The starting design was a 93-residue helical minibinder set against an HTH arsR-type domain-containing protein from an unclassified Sphingomonas. All structures here were predictions, and every effect on binding was computed from them rather than measured.

Target sequence: MNSERIPTILAAAGHPTRFEVLRLLSGEKDGLAAGEIGRRLEVGQSTLSSHLKKLADADLVSTTRSGTTISYRLNRSTAEAVGKAMTEL

Starting binder: PSVKTIITMFIGVVLLGLILADVADIPMKAEKSILKALKKAGKSKEVKEIVKLIEETIKESENFYALPPDKRGKSEKKILKLVEKIEELADAL

Folding the sequences together gives this model.
């Protein structure tokens, strides 16, 4: 984990909408497509796309392709690595 | 890092901890470590007010992690309200 990334990762997680996305994904082992995330959280498509990009750039979510569907999953290892790094400062 | 950056990191750790609650010791250590860094980074009246809210949040986090998962709802709501207040004060810095 590059320590210069830690503020970026924590800032990505420290937003109410992105928190709700991460919480939703934590209960979905197989991930969810953006359309389903938007429907469940009642978040507009363009707003959600911006939040998912920030989460992906921070490696808090990862994507997998199954046919024409792109699913987002929670990247637990990133969250755990950041938390561990913070305890060692 | 700046005072605002340190406060944002605290909020992030708290919120990630609520999601990954089954790994309790890591979030608690991180919250306390970030508080120490904040106290070193700033001593203004405004920062001291935020420090008090962070101390209250850490105390409530200890309670949250001590509860069985099915009994954490009230504690989680308290934490989220504290985070909201911290965000408001941090935005004003």
């Amino acid at each position: 984990m590059n320590s210069e990334r830690i503020p970026t990762i924590l800032a990505a997680a420290g937003h109410p909408t992105r928190f709700e996305v991460l919480r939703l994904l934590s209960g979905e082992k197989d991930g969810l497509a953006a359309g389903e995330i938007g429907r469940r959280l009642e978040v507009g498509q363009s707003t959600l796309s911006s939040h998912l990009k920030k989460l992906a750039d921070a490696d808090l979510v990862s994507t997998t392709r199954s046919g024409t569907t792109i699913s987002y999953r929670l990247n637990r290892s990133t969250a755990e690595a950041v938390g561990k790094a913070m305890t060692e400062l | 890092p700046s005072v605002k950056t340190i406060i944002t990191m605290f909020i992030g750790v708290v919120l990630l901890g609520l999601i990954l609650a089954d790994v309790a010791d890591i979030p608690m250590k991180a919250e306390k470590s970030i508080l120490k860094a904040l106290k070193k980074a700033g001593k203004s009246k405004e920062v001291k007010e935020i420090v008090k809210l962070i101390e209250e949040t850490i105390k409530e986090s200890e309670n949250f992690y001590a509860l069985p998962p099915d009994k954490r709802g009230k504690s989680e709501k308290k934490i989220l309200k504290l985070v909201e207040k911290i965000e408001e004060l941090a935005d004003a810095l």

Binder helix 1 lay along a largely nonpolar target surface that included P7, L10, A13, G14, F19 and L22. The following loop reached target R76 and A79, and helix 2 covered target G83, M86 and T87. From helix 4, binder L80 met target F19, and binder E76 formed a salt bridge with target R23.

The first candidate was L18N+I26K. Binder L18 had rested on target F19, and binder I26 on target G83. It ranked worse than the start, which remained the parent sequence. N18 made a backbone hydrogen bond with target R23, but K26 found no lasting partner and helix 1 lost other contacts. The polar side chains probably could not make up for the nonpolar packing they removed.

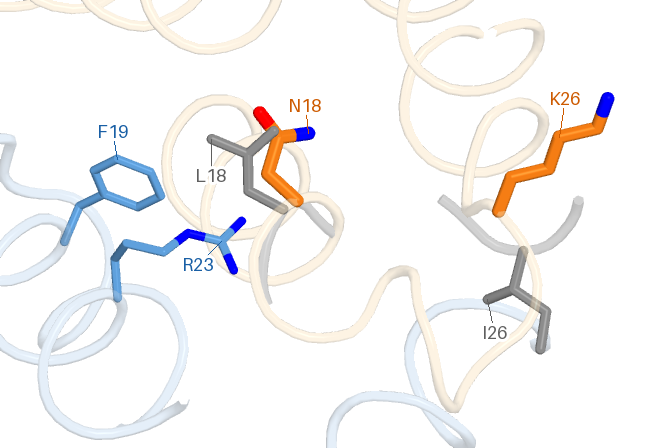
L18N+I26K near target F19 and R23, with the old binder overlaid on the new pose, old side chains gray, new ones orange and target residues blue. These views use one predicted model apiece and draw its polar contacts as dashes; only those that persist from model to model count as bonds in the text.

In M9W+G12F, the methionine had touched target P7, L10 and M86, while the glycine had grazed target L10, A13 and G14. Predicted affinity fell sharply. No reliable pose emerged, so the reason could only be guessed: two large rings may not have fitted where helix 1 ran close to the target.

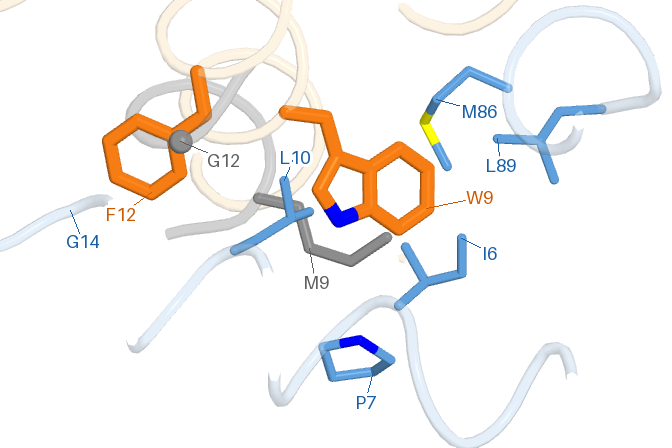
M9W+G12F beside target P7, L10, G14 and M86.

L18W+I19W replaced the leucine on target F19 and an isoleucine that met target F19, L22 and R23. It came out behind in the prediction. W18 kept its partner, but W19 now lay against target L22, S26 and L74. Helix 1 lost contacts elsewhere while helices 2 and 4 gained some, suggesting that the bulk had shifted the binder.

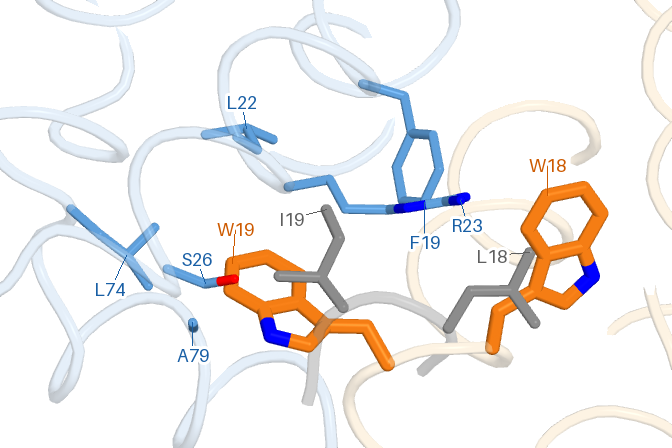
L18W+I19W with target F19, L22, R23, S26 and L74.

Next came L15P+V23K. Binder L15 had covered target G14 and F19, and V23, in the loop, had no consistent partner. This candidate was predicted to bind better and became the parent sequence. P15 touched only target F19, and K23 made no stable contact. Binder L18 left target F19, while binder S33 and I34 gained target T87 and L89, respectively. Proline usually strains a helix, so a small reseating that favored helix 2 was possible, though the contacts gave no clear explanation.

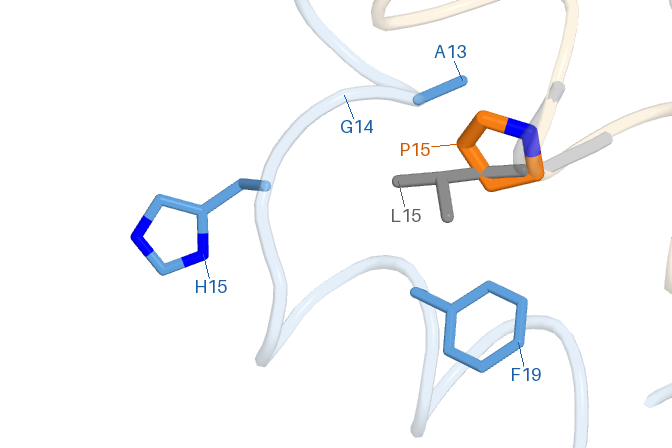
L15P beside target A13, G14, H15 and F19.

L16H+L20I+L80Y changed three binder leucines: L16 on target A13 and A79, L20 on target L74, R76 and A79, and L80 on target F19. It ranked far worse than the parent sequence, and the complex could not be modelled with confidence. A polar histidine in a nonpolar site was one plausible cause, although it was not tested alone.

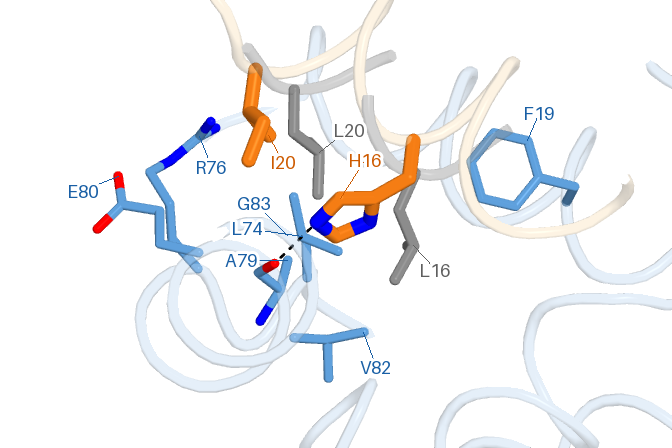
L16H+L20I among target F19, L74, R76, A79 and V82.

E76D+E87Y altered the glutamate paired with target R23 and another that only brushed target G14. The prediction put it far behind. D76 kept the salt bridge, Y87 reached target H15 and P16, and binder M9 lost target P7. With contacts mostly gained, the structure did not account for the drop.

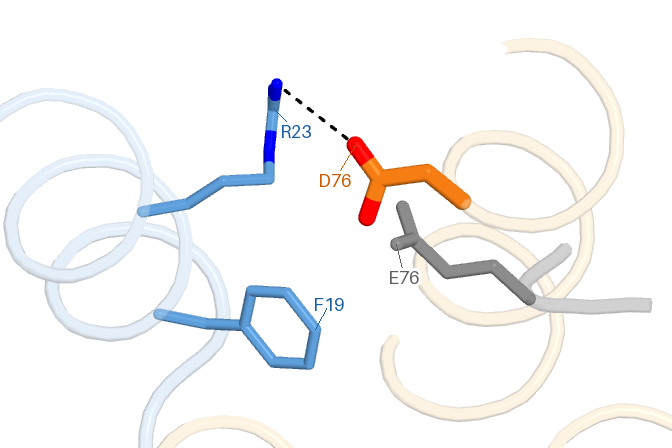
E76D next to target F19 and R23.

P15Y+E62K replaced the proline on target F19 and a helix 3 glutamate with no regular target partner. Predicted affinity rose, and both replacements were carried forward. Y15 spread across target G14, H15, P16 and F19, while K62 stayed out of contact. Binder T8, L18 and E87 gained target G14, F19 and P16, respectively, though some contacts with target P7 and M86 were lost. The ring's broad coverage made tyrosine the likelier contributor, but the two effects were not separated.

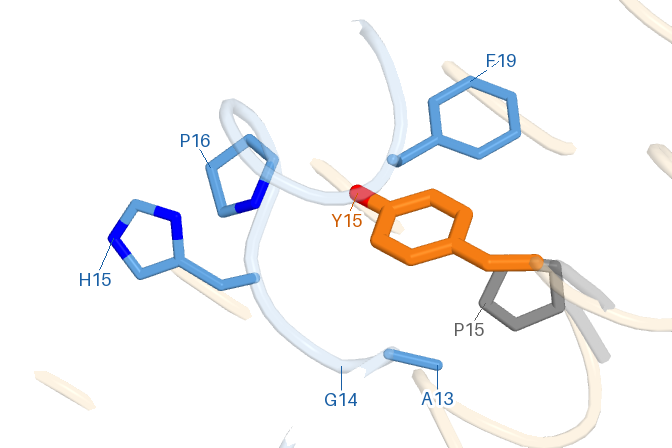
P15Y against target G14, H15, P16 and F19.

In L18T+I19T, both original residues had lain on target F19, and the isoleucine also on target L22 and R23. This pair was predicted to bind far worse. T18 hardly reached target F19, T19 kept only target R23, and binder Y15 and E87 lost target P16. Small, polar threonines were probably a poor cover for this hydrophobic patch.

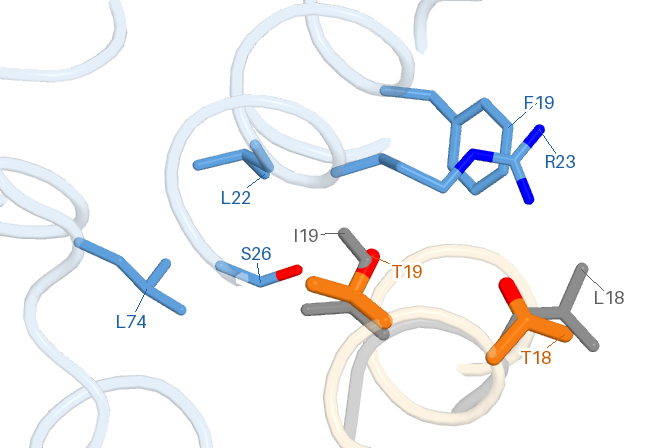
L18T+I19T facing target F19, L22 and R23.

K23E+L80D followed. In the parent sequence, binder K23 now formed a salt bridge with target E80, and binder L80 leaned on target F19. The candidate ranked far worse. E23 lost the pairing, and D80 only skimmed the ring. Both changes looked unfavorable, since one set like charges near each other and the other put a carboxylate beside a nonpolar surface.

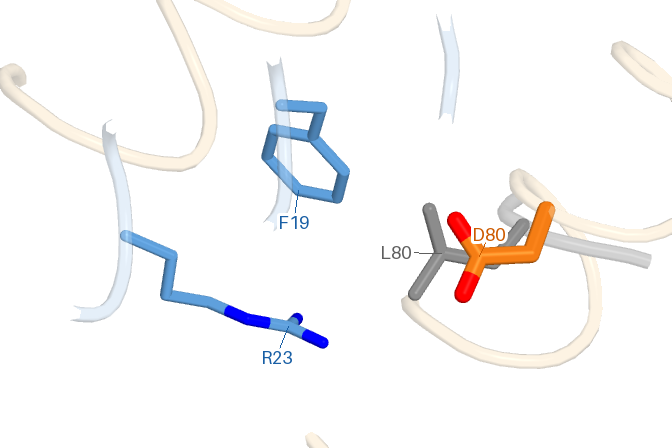
L80D near target F19 and R23.

Y15W+L16M+S33Y replaced the tyrosine spanning target G14, H15, P16 and F19, the leucine on target A13, and a serine just within reach of target L89. Predicted affinity fell steeply. M16 added target A79 and V82, and Y33 met target T87, but W15 lost target H15 and P16, and binder L18 left target F19. The losses around position 15 may have outweighed the additions.

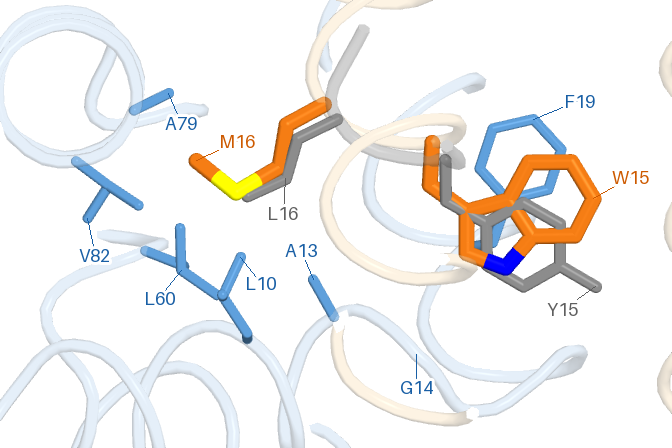
Y15W+L16M with target A13, G14, F19, A79 and V82.

Y15V+L16V changed the same tyrosine, over target G14 to P16 and F19, and the same leucine on target A13. It came out far behind in the prediction. V15 held only target F19, and V16 touched target V82 instead of A13. Valine is short and branches close to the backbone, so it probably lacked the reach of either original residue.

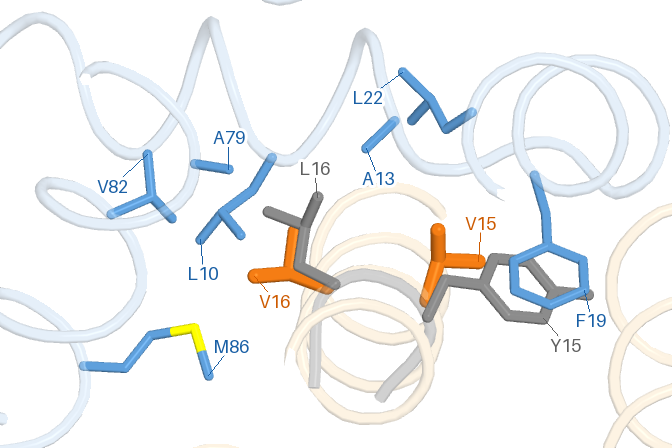
Y15V+L16V among target A13, F19, A79 and V82.

With T8H+Y15F, a threonine on target A11 and G14 was replaced, and the tyrosine over target G14 to P16 and F19 gave up its hydroxyl. The candidate ranked worse. H8 hydrogen-bonded to the backbone of target G14 but left A11, and F15 kept only target G14 and F19. The hydroxyl may have helped the ring reach target H15 and P16, though the histidine could also have carried a cost.

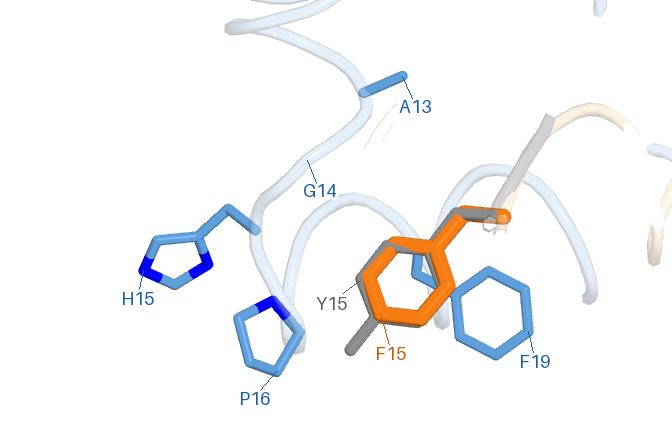
Y15F beside target G14, H15, P16 and F19.

Before L16A+E87K, the leucine had contacted target A13 and the glutamate target P16. Binding was predicted to be much worse. K87 still met target P16, whereas binder A16 no longer held any target residue. An unfilled space at position 16 was a likely reason, although the charge reversal could not be excluded.

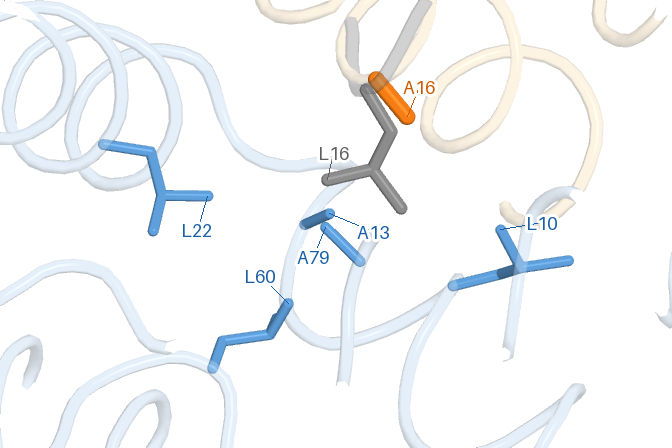
L16A with target L10, A13, L22, L60 and A79.

Y15M+E76R exchanged the ring covering target G14 to P16 and F19, along with the acid bridged to target R23. It ranked far below the parent sequence. M15 retained just target G14 and F19, and the binder's new R76 sat close to target R23. Repulsion between the arginines probably added to the cost of narrower coverage at position 15.

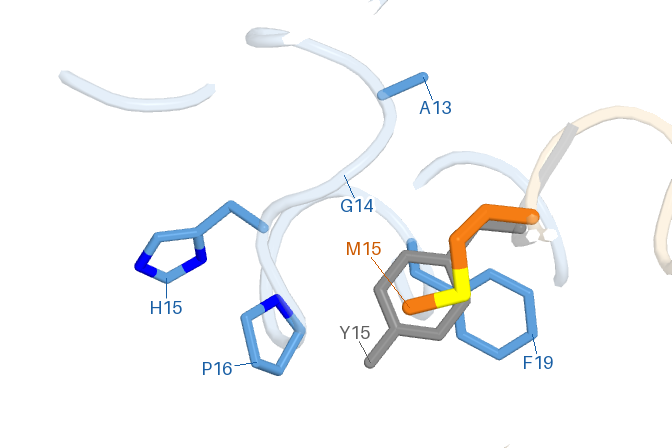
Y15M near target G14, H15, P16 and F19.

In I19V+A21P+P27F, only the isoleucine had been in regular contact, with target F19, L22 and R23. The candidate came out ahead in the prediction and became the parent sequence. V19 kept those partners and added target L74, F27 met target G83, and P21 remained without one. In the loop, binder L20 touched target R76 and binder D22 formed a salt bridge with it, while contacts with target P16 were lost. Moving a proline from helix 2 into the loop may have settled that region against the target, but no single replacement could be credited.

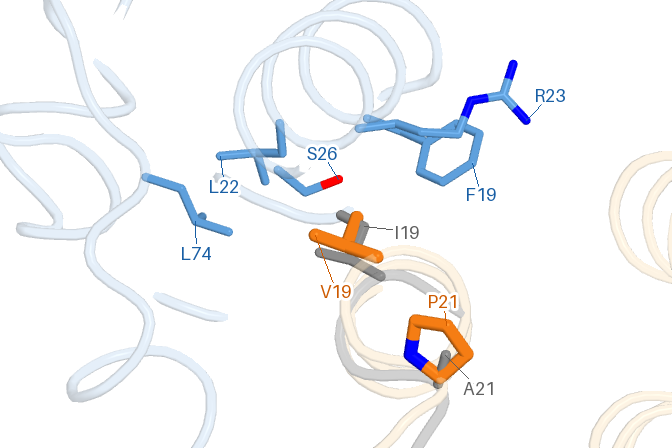
I19V+A21P with target F19, L22, R23 and L74.

L20I+E76M replaced the loop leucine on target R76 and A79 and the glutamate paired with target R23. Predicted affinity was essentially unchanged, and the parent sequence was kept. I20 added target E80, and M76 lay against target R23 without a charge pair. Either the salt bridge was dispensable or the new packing made up for it.

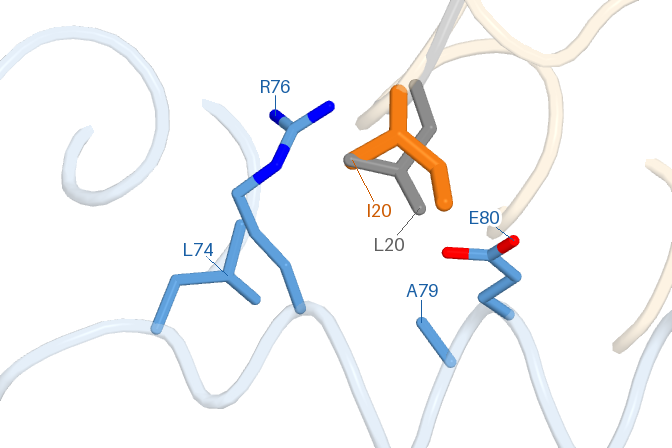
L20I beside target L74, R76, A79 and E80.

For L18F+K23M, the old contacts were the leucine's with target F19 and the lysine's salt bridge with target E80. The candidate ranked about level and was not adopted. F18 stayed on target F19, although binder L80 lost it, and M23 lay along target R76 and E80. Nonpolar contact apparently sufficed at both positions.

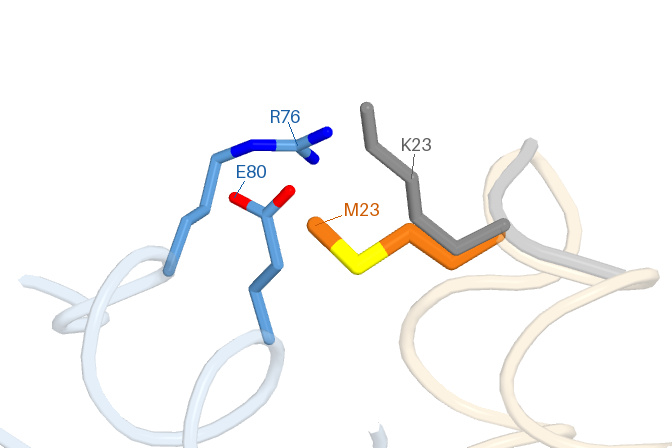
K23M next to target R76 and E80.

I34G+A37T altered helix 2, where the isoleucine had rested on target M86 and L89 and the alanine had grazed target L89. The prediction showed little difference, so the parent sequence stood. G34 and T37 made only faint contact, and binder S33 lost a hydrogen bond to the backbone of target L89. This edge of the interface seemed to contribute little.

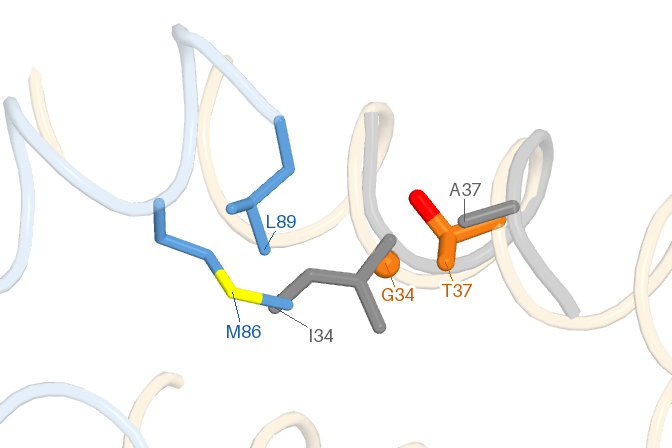
I34G+A37T facing target M86 and L89.

L16F+L20M replaced one leucine on target A13 and A79 and another on target R76 and A79. It was predicted to bind worse. M20 kept the same partners and F16 added target L10, L60 and V82, but binder V13 lost target M86, and binder S33 and I34 lost target L89. The larger ring may have made room for itself at its neighbors' expense.

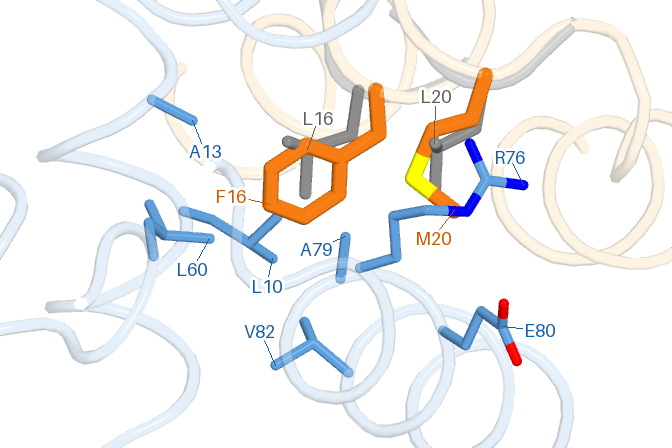
L16F+L20M among target L10, A13, L60, R76, A79 and V82.

The best design overall was therefore the I19V+A21P+P27F candidate, which differed from the start by L15Y+I19V+A21P+V23K+P27F+E62K. It ranked far better than the starting design, and its interface was predicted with confidence.

Final binder: PSVKTIITMFIGVVYLGLVLPDKADIFMKAEKSILKALKKAGKSKEVKEIVKLIEETIKESKNFYALPPDKRGKSEKKILKLVEKIEELADAL

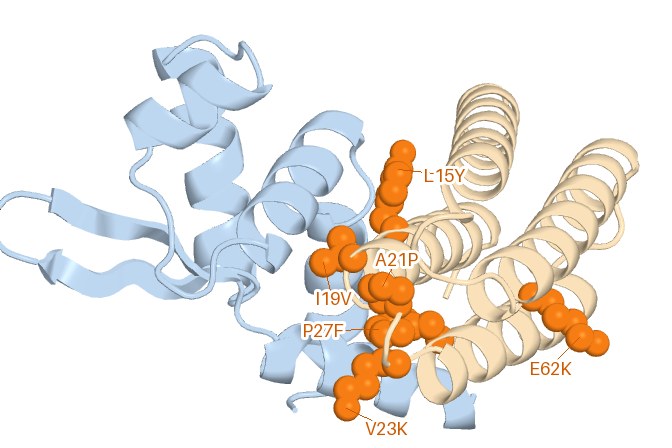
The whole final complex, with the target pale blue, the binder pale orange and side chains changed from the start as orange spheres.

The predictions favored a closely fitted, mostly nonpolar helix 1, although replacements always came in groups and each positional preference was an inference. Binder position 15 did best with tyrosine over target G14, H15 and F19. Position 16 favored leucine against target A13 and A79, as every candidate that changed it fell behind. Position 19 suited valine or isoleucine against target F19, L22 and R23. Leucine or phenylalanine at binder position 18 and leucine at 80 completed the cover of target F19, while binder M9 and V13 lay on target L10 and M86.

Around that core, the favored design had P21 in the loop and F27 on target G83, and it paired binder D22, K23 and E76 with target R76, E80 and R23, respectively. Methionine was tolerated at binder positions 23 and 76, as was glycine at 34. The predictions went against candidates with charges matching the target's at binder positions 23 or 76, large rings at 9 and 12 or at 19, small polar residues beside target F19, or replacements of binder E87. Extra contacts alone did not raise predicted affinity, and fit appeared to matter more than side-chain size.